# Side-chain edits in a minibinder against a Turicibacter transcriptional repressor

The site on this Turicibacter transcriptional repressor posed a mixed chemical problem. Its helices presented lysine, arginine and tyrosine side chains, while a neighboring loop exposed leucine, proline and glycine backbone. A binder had to accommodate positive charge, nonpolar surface and open hydrogen-bonding groups together.

Target sequence: MTESKGYKTRQRSLILSYLASNRDRHITAEEIITHFRSKGTKIGKSTVYRYLNLLLEKGIIRKYLRGDGPTACYRYVDEESTDAFVCHLKCERCGKVENISCEEIKKISVIFEQKSAFKLDLSHTIFYGQCMDCKIE

Starting binder, 94 residues: QLEVLKKIKELIEEFRKKFKKVIKSGKISKKSIDELEEILDEAYSIAYEYEYRLEYENLNNNPEIKKLLKTLKEQLKENDDDYDKYYNEFEQQQ

Co-folded model of the target and the binder:
Amino acid sequence: MTESKGYKTRQRSLILSYLASNRDRHITAEEIITHFRSKGTKIGKSTVYRYLNLLLEKGIIRKYLRGDGPTACYRYVDEESTDAFVCHLKCERCGKVENISCEEIKKISVIFEQKSAFKLDLSHTIFYGQCMDCKIE
Amino acid sequence: QLEVLKKIKELIEEFRKKFKKVIKSGKISKKSIDELEEILDEAYSIAYEYEYRLEYENLNNNPEIKKLLKTLKEQLKENDDDYDKYYNEFEQQQ
Repeated sequence: MTESKGYKTRQRSLILSYLASNRDRHITAEEIITHFRSKGTKIGKSTVYRYLNLLLEKGIIRKYLRGDGPTACYRYVDEESTDAFVCHLKCERCGKVENISCEEIKKISVIFEQKSAFKLDLSHTIFYGQCMDCKIE
Repeated sequence: QLEVLKKIKELIEEFRKKFKKVIKSGKISKKSIDELEEILDEAYSIAYEYEYRLEYENLNNNPEIKKLLKTLKEQLKENDDDYDKYYNEFEQQQ
């Protein structure tokens, strides 16, 4: 009854299923709400945001900057995902944000843990610079 | 900036006032659930969009703003928990 209670357990199952079924692309909270509204199912925003945060804590999904929108997006983590060490590039001239994930980012994270006893919060890590479009212009 | 936090706080207080009235009335209705949910949803949307902006758009590192937002999010969680209990009671009466 407690964790299987009523509408929030049902809504959480819907959210997880949607994310898992769309693991090939990034999904926003508004997209989840709009999808289920179009099917006649109302999902509360509080449930969506709180459950997304829980899934982030458990490592079931990853959070990404969009660069082209006002909110974050999310993606279901599968076993072969390369998203484990994603951080962000922000252009100081145009404000564009890109997500990056590569072996060099992984190495930097390991180096900080080993040499500085410091665990980087990569999901909130931003490298500032200029994108190639701004540099050419 | 402070205007966004003021709005969140206003919605938190609006929820509390309406919730107290609903509890005192002793009646559980679909209308009351929808009204409470609407207030809660608006507050969540504003708080999480603002948090995103703080993290990524301007890198405002004012620790007092972040601390206040964290406190407001905790208060929203309390309202959401109360809403959930009230909604579950409504579902049992259906």

All structures and binding effects were computed with a model rather than measured. Each mutant was made from, and compared with, the best design so far, called the reference. Edited residues are always the binder's, and its second and third helices faced the target.

## E49N+N60A+N62L+N88D

E49 rested against target T71, N88 grazed target K5 and Y7, and loop residues N60 and N62 had no stable contacts. Predicted affinity fell sharply. The model could not place the mutant reliably, and these few contacts did not explain the loss.

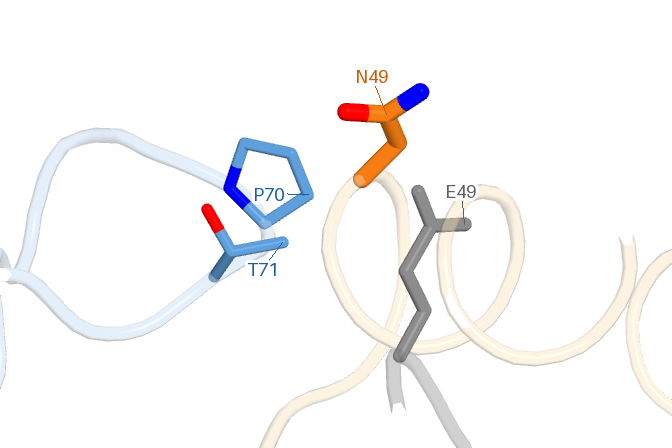
E49N near target P70 and T71, overlaid on the reference pose, with the old side chain gray, the new one orange and target residues blue. Here and below, any dashes link polar atoms that lie close in one sampled model; some don't hold up in repeat predictions, and the text doesn't count them.

## Y52D+D81Q

Y52 lay against target L65, P70, T71 and A72, and D81 formed a salt bridge with target R50. The mutant was less likely to bind, by the model. In a shifted pose, D52 paired with target K63 and hydrogen-bonded to the target's A72 backbone, while Q81 lost contact. The new bonds apparently did not offset the lost ring and R50 bridge.

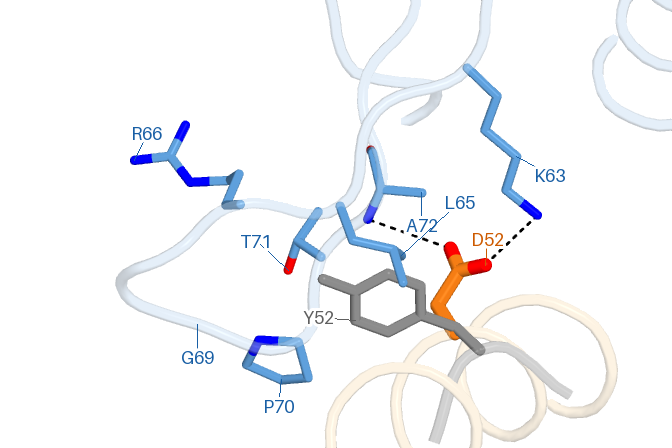
Y52D with target K63, L65 and P70 to A72.

## Y44D+D80Q

Y44 contacted target S46, Y49 and R50. D80 bridged target K8 and R50 and hydrogen-bonded to target S46. The pair was predicted to be severely damaging. No reliable complex emerged, perhaps because both edits disturbed the same patch.

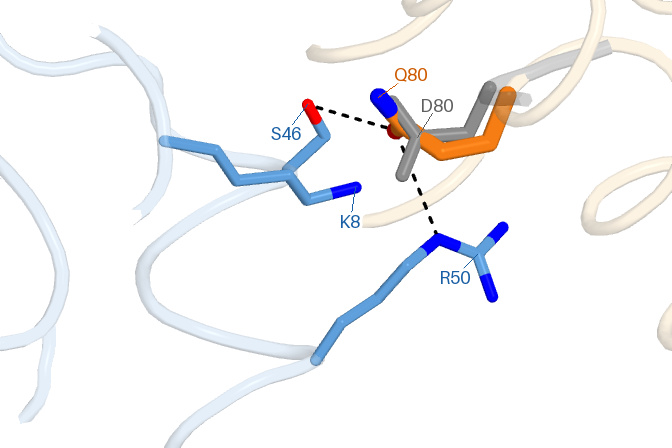
D80Q with target K8, S46 and R50.

## E49R+E55D+Y56F+Y87F

E55 formed a salt bridge with target K63, while E49, Y56 and Y87 touched target T71, L65 and Y7, respectively. Predicted affinity dropped steeply, and the binder's position became uncertain. Shortening the acid at 55 and reversing the charge at 49 were both plausible causes.

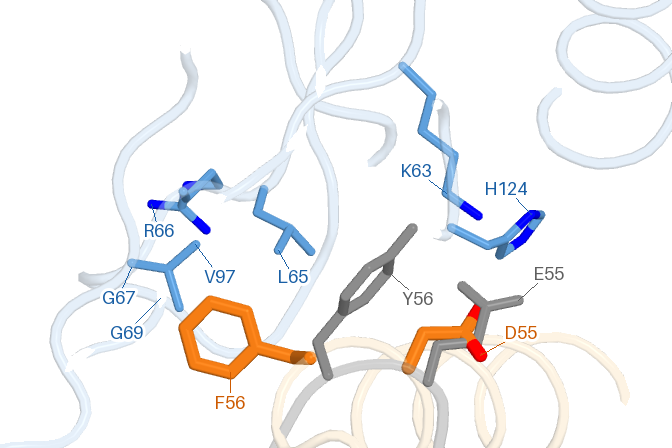
Y56F and E55D near target K63, L65 and G67, overlaid on the reference pose.

## Y52S+E55H

Y52 covered the target's L65 and P70 to A72, beside the bridge from E55 to target K63. The model judged binding less likely. S52 only skimmed the loop and H55 made no lasting contact, suggesting a cost to giving up both packing and charge pairing here.

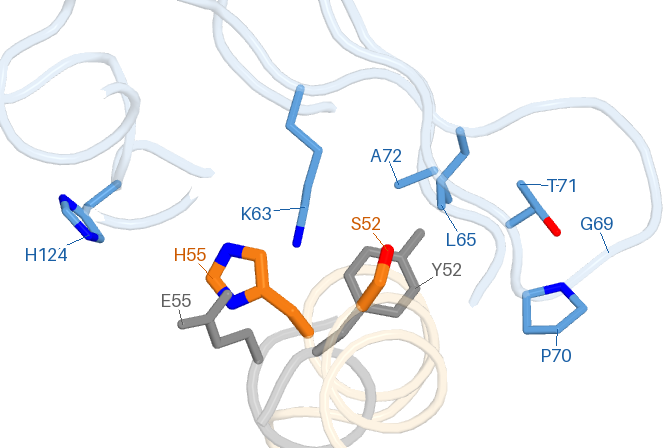
Y52S and E55H with target K63, L65 and P70 to A72.

## Y48M+E55P+E57D+Y87I

Y48 lay against target Y49 and hydrogen-bonded to target N53. E55 and the E57 backbone engaged target K63 and K90, respectively, and Y87 touched target Y7. This set was predicted to be highly damaging and gave no dependable pose. Besides removing two rings, it introduced a proline that may have distorted the second helix.

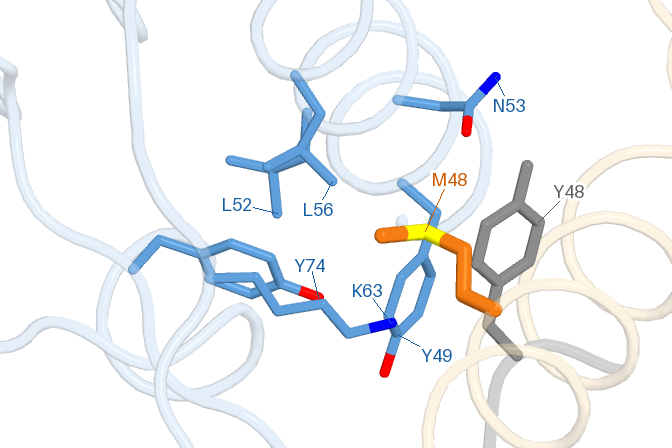
Y48M with target Y49, N53 and K63.

## D41I+Y52Q+E55D+N88R

D41 touched target G44 and hydrogen-bonded to the target's K45 backbone. Y52 covered the loop, E55 bridged target K63, and N88 was peripheral. Binding became far less likely, by the model, with no settled pose. Isoleucine cannot form side-chain hydrogen bonds, but its effect was inseparable from the others.

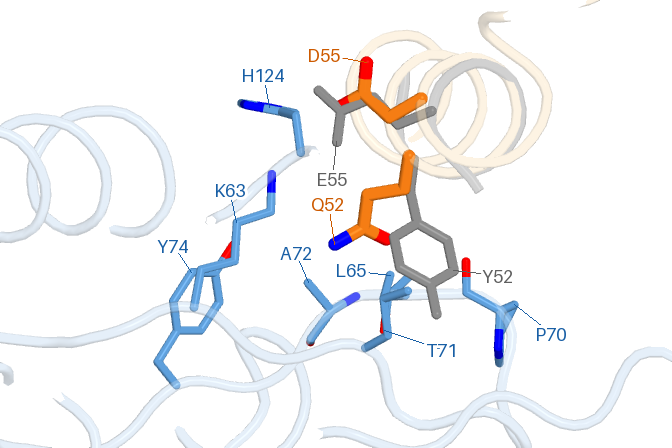
Y52Q and E55D near target K63, L65 and A72, overlaid on the reference pose.

## L40A+E49K+Y56F+K77R

L40, E49, Y56 and K77 touched target S46, T71, L65 and R50, respectively. Predicted affinity fell. F56 moved to target G67 and V97, K49 kept the T71 contact, and R77 left a positive charge near target R50. A40 scarcely reached target S46, and binder D80 lost its bonds to target K8 and S46, so loosening of that patch may have contributed.

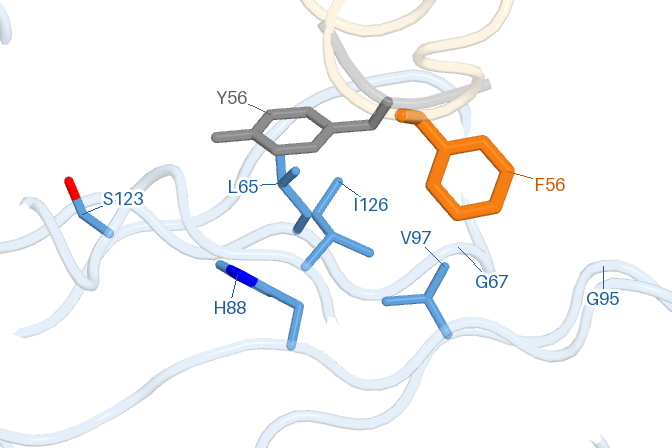
Y56F with target L65, G67 and V97.

## S45Y+Y52E

S45 lightly touched target K45 and Y49, and Y52 lay across the loop. The predicted damage was large, and the mutant could not be docked with confidence. Crowding at 45 or lost packing at 52 could have been responsible.

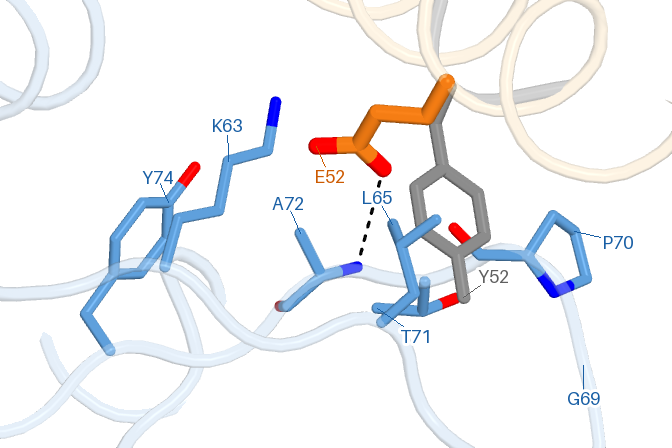
Y52E with target K63, L65 and P70 to A72.

## S45V+E51I+Y52D+D80G

S45 grazed target K45 and Y49, E51 had no stable contact, Y52 covered the loop, and D80 bound target K8, S46 and R50. The combination was predicted to be advantageous and became the reference.

The pose shifted. V45 settled against target K45, D52 again engaged target K63 and A72, and I51 made no steady contact. G80 only brushed target R50, while binder D41 gained hydrogen bonds to the side chain and backbone of target S46. A closer fit around target K45 and S46 may have outweighed the lost salt bridges, although no edit was isolated.

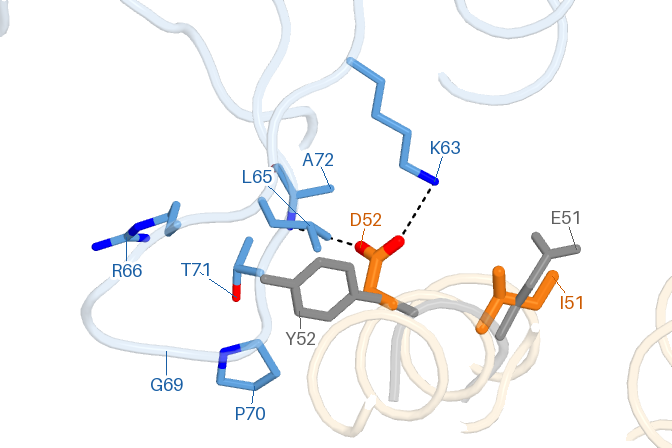
Y52D and E51I with target K63, L65 and P70 to A72.

## E37D+L40F+E55D+D84S

In the new reference, E37, E55 and D84 formed salt bridges with target K8, K63 and R50, respectively, and L40 touched target S46. Predicted affinity fell heavily, and no credible pose remained. Shortening two acids and removing a third probably weakened pairing with this basic surface.

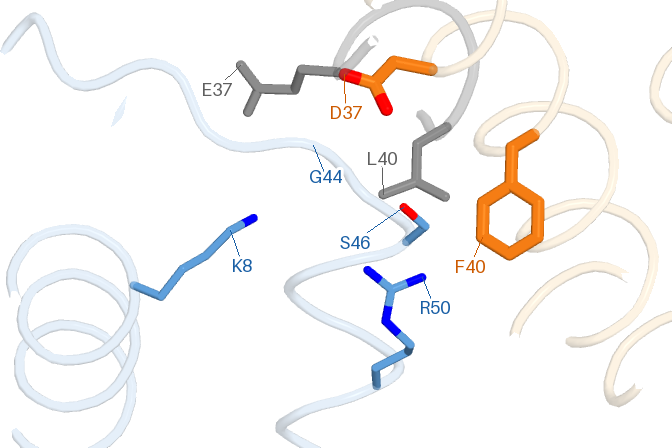
L40F and E37D with target K8, S46 and R50.

## Y44V+Y56M+Y83H+N88G

Y44 contacted target S46, Y49 and R50, Y56 met target G69 and P70, Y83 touched target K8, and N88 grazed target K5. The edits were predicted to be tolerated, with no clear change, and were not kept. V44 retained target S46 and Y49, M56 reached target L65, and H83 lost contact. Binder D81 gained a bridge to target R50, so gains may have balanced losses.

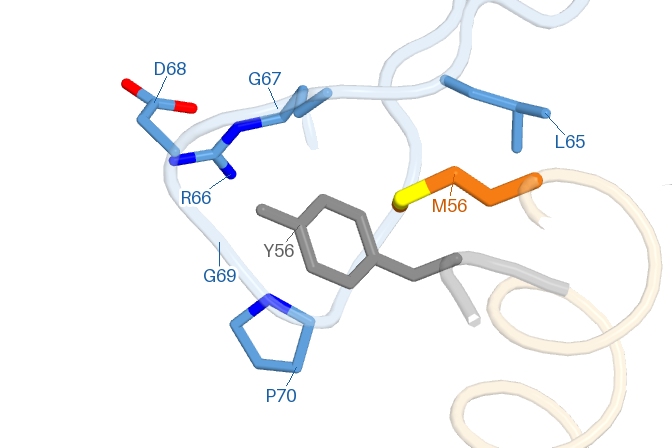
Y56M with the target loop from L65 to P70.

## Y44D+D52V

Y44 sat against target S46, Y49 and R50, while D52 bonded to target K63 and A72. The mutant was much less likely to bind, by the model. D44 hydrogen-bonded to target S46 but left target Y49 and R50, and V52 touched target P70 to A72 without polar bonds. Position 44 seemed to need nonpolar surface, though the edit at 52 could share the blame.

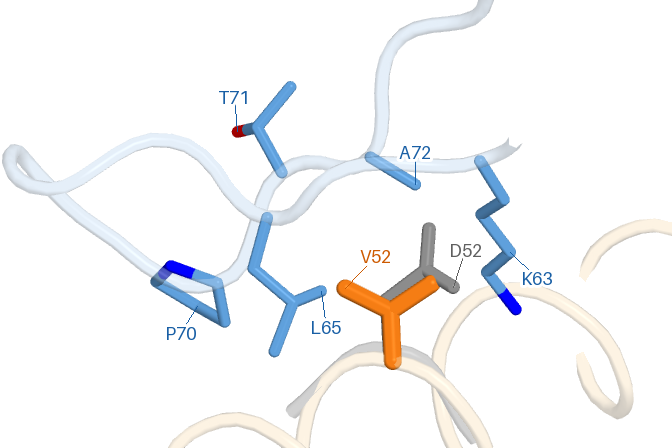
D52V with target K63 and P70 to A72.

## E37P+L40M+D41W+G80A

E37 bridged target K8, L40 touched target S46, D41 hydrogen-bonded to target K45 and S46, and G80 brushed target R50. The model predicted severe damage and found no trustworthy pose. Tryptophan could not reproduce the aspartate's bonds, and proline may have strained the helix.

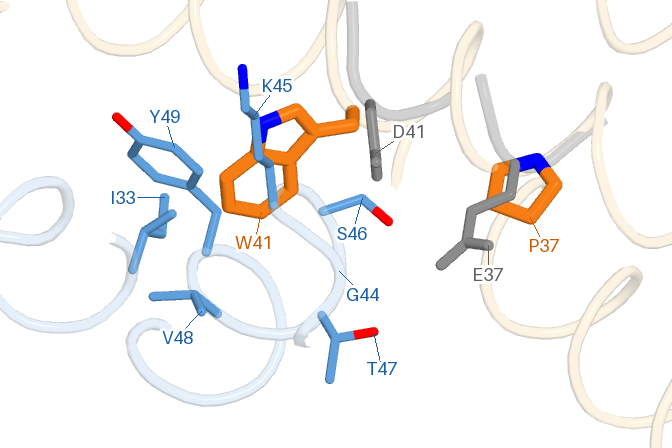
D41W and E37P near target G44 to S46, overlaid on the reference pose.

## Y48L+Y56H+Y83F+E91D

Y48 engaged target Y49 and N53, Y56 met target G69 and P70, Y83 touched target K8, and E91 grazed target Y7. Predicted affinity declined steeply. L48 kept only target Y49, H56 moved to target G67, and F83 and D91 made little or no contact. The bridge from binder E55 to target K63 also vanished, so several lost interactions probably added up.

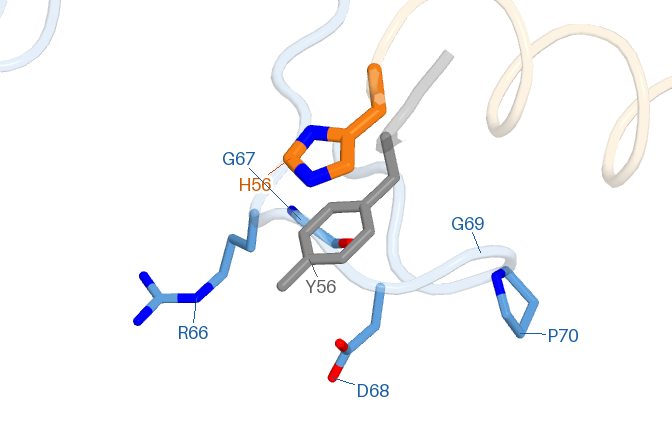
Y56H with the target loop from R66 to P70.

## L40N+D41E+Y44I+V45I

L40, D41, Y44 and V45 together covered target K45, S46, Y49 and R50. Binding was far less likely, by the model. I44 and I45 preserved their contacts, but N40 hardly reached target S46, and E41 kept only the hydrogen bond to the target's K45 backbone. The longer acid may have fitted this helix end poorly.

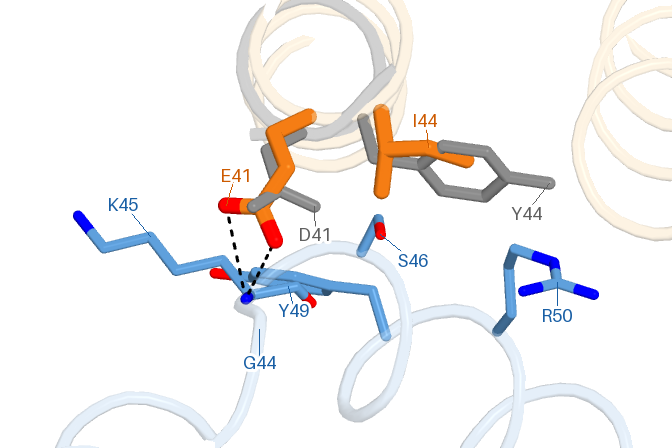
D41E and Y44I with target K45, S46, Y49 and R50.

## V4I+D52Y

V4, in the first helix, had no stable target contact, and D52 bonded to target K63 and A72. Predicted affinity rose, and this mutant became the reference. The restored tyrosine covered target L65 and P70 to A72 and hydrogen-bonded to the backbone of target G67 and G69. Because I4 remained out of contact, the gain probably came from tyrosine's combination of a broad ring and a hydroxyl.

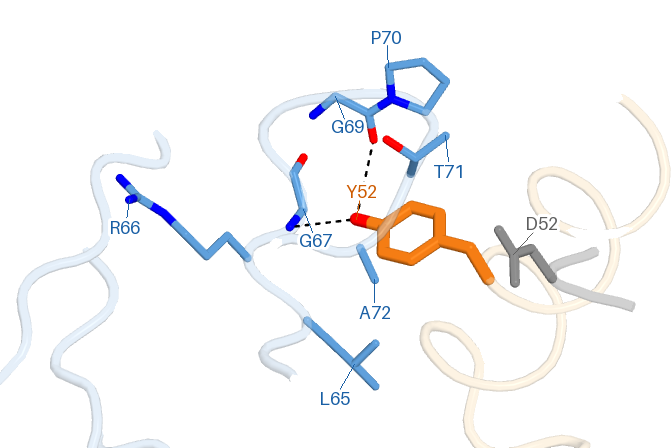
D52Y with target L65, G67, G69 and P70 to A72.

## V45P+Y48Q+E55D+G80T

V45 touched target K45, Y48 engaged target Y49 and N53, E55 met target K63 and L65, and G80 brushed target R50. The edits were predicted to be strongly damaging. P45 and Q48 kept most contacts and T80 reached target R50, but D55 lost both partners. The pose shifted and binder Y52 lost part of its hold on the loop, a likely contributor.

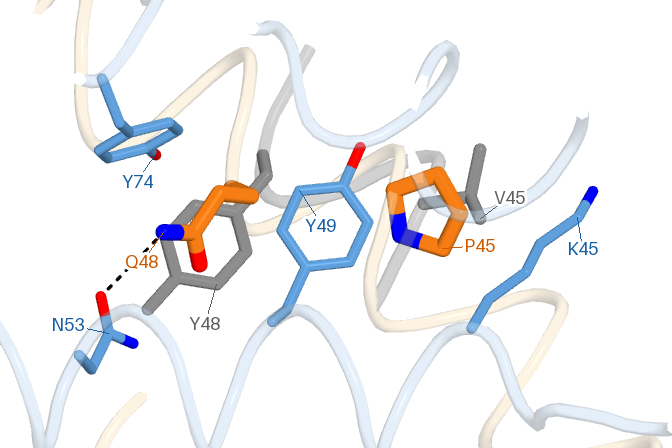
Y48Q and V45P with target K45, Y49 and N53.

## E37Q+E57L

E37 only grazed target G44, and E57 had no stable contact. Predicted affinity fell a long way. Q37 rested on target G44 and L57 skimmed target L65 and I126, while a shifted pose cost binder Y44 and Y52 some contacts. Removing two negative charges may have weakened attraction to the basic site, but the direct contacts did not explain the loss.

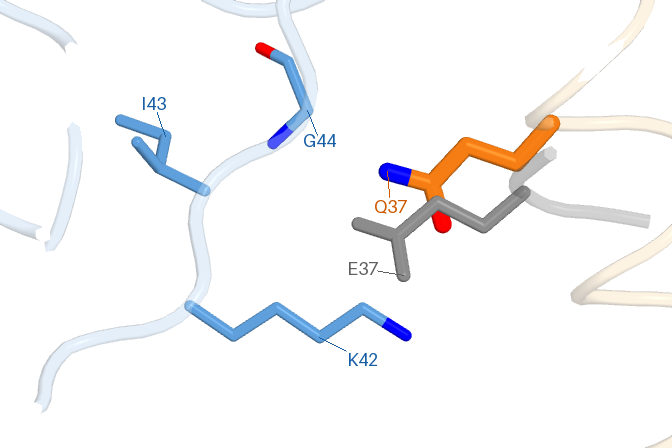
E37Q with target K42, I43 and G44.

## What the target favored

The best design was the V4I+D52Y mutant, which differed from the start by V4I+S45V+E51I+D80G. It had a confidently modelled interface and was predicted to be far more likely to bind than the starting binder.

Final sequence: QLEILKKIKELIEEFRKKFKKVIKSGKISKKSIDELEEILDEAYVIAYEYIYRLEYENLNNNPEIKKLLKTLKEQLKENGDDYDKYYNEFEQQQ

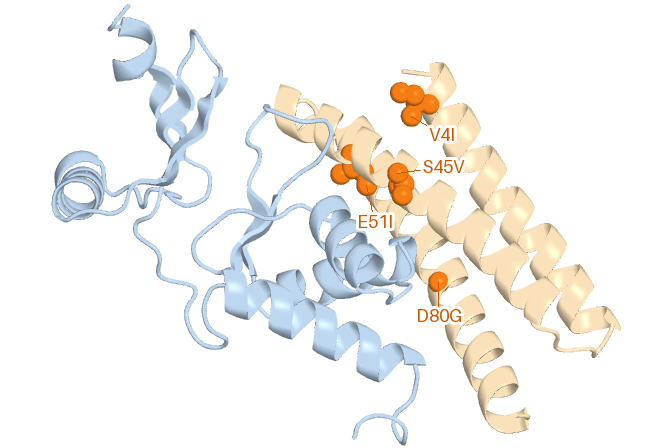
The final complex, with the target pale blue, the binder pale orange and side chains that differ from the start as orange spheres.

The predictions favored an interface carried by the binder's second helix. At one end, a short acid at 41 hydrogen-bonded to target K45 and S46, flanked by nonpolar L40 and V45. In the middle, position 44 appeared to need nonpolar surface against target Y49, and tyrosine at 48 supplied both packing and a hydrogen bond to target N53. At the other end, tyrosine at 52 suited the loop better than aspartate, and glutamate at 55 reached target K63. On the third helix, binder D84 paired with target K8 and R50, Y87 touched target Y7, and glycine was acceptable at 80.

The predictions argued against aspartate at 44 or 55, bulkier residues at 41, prolines in the second helix, and the removal of several acids at once. Every mutant carried multiple edits, so these preferences remain inferences from combinations.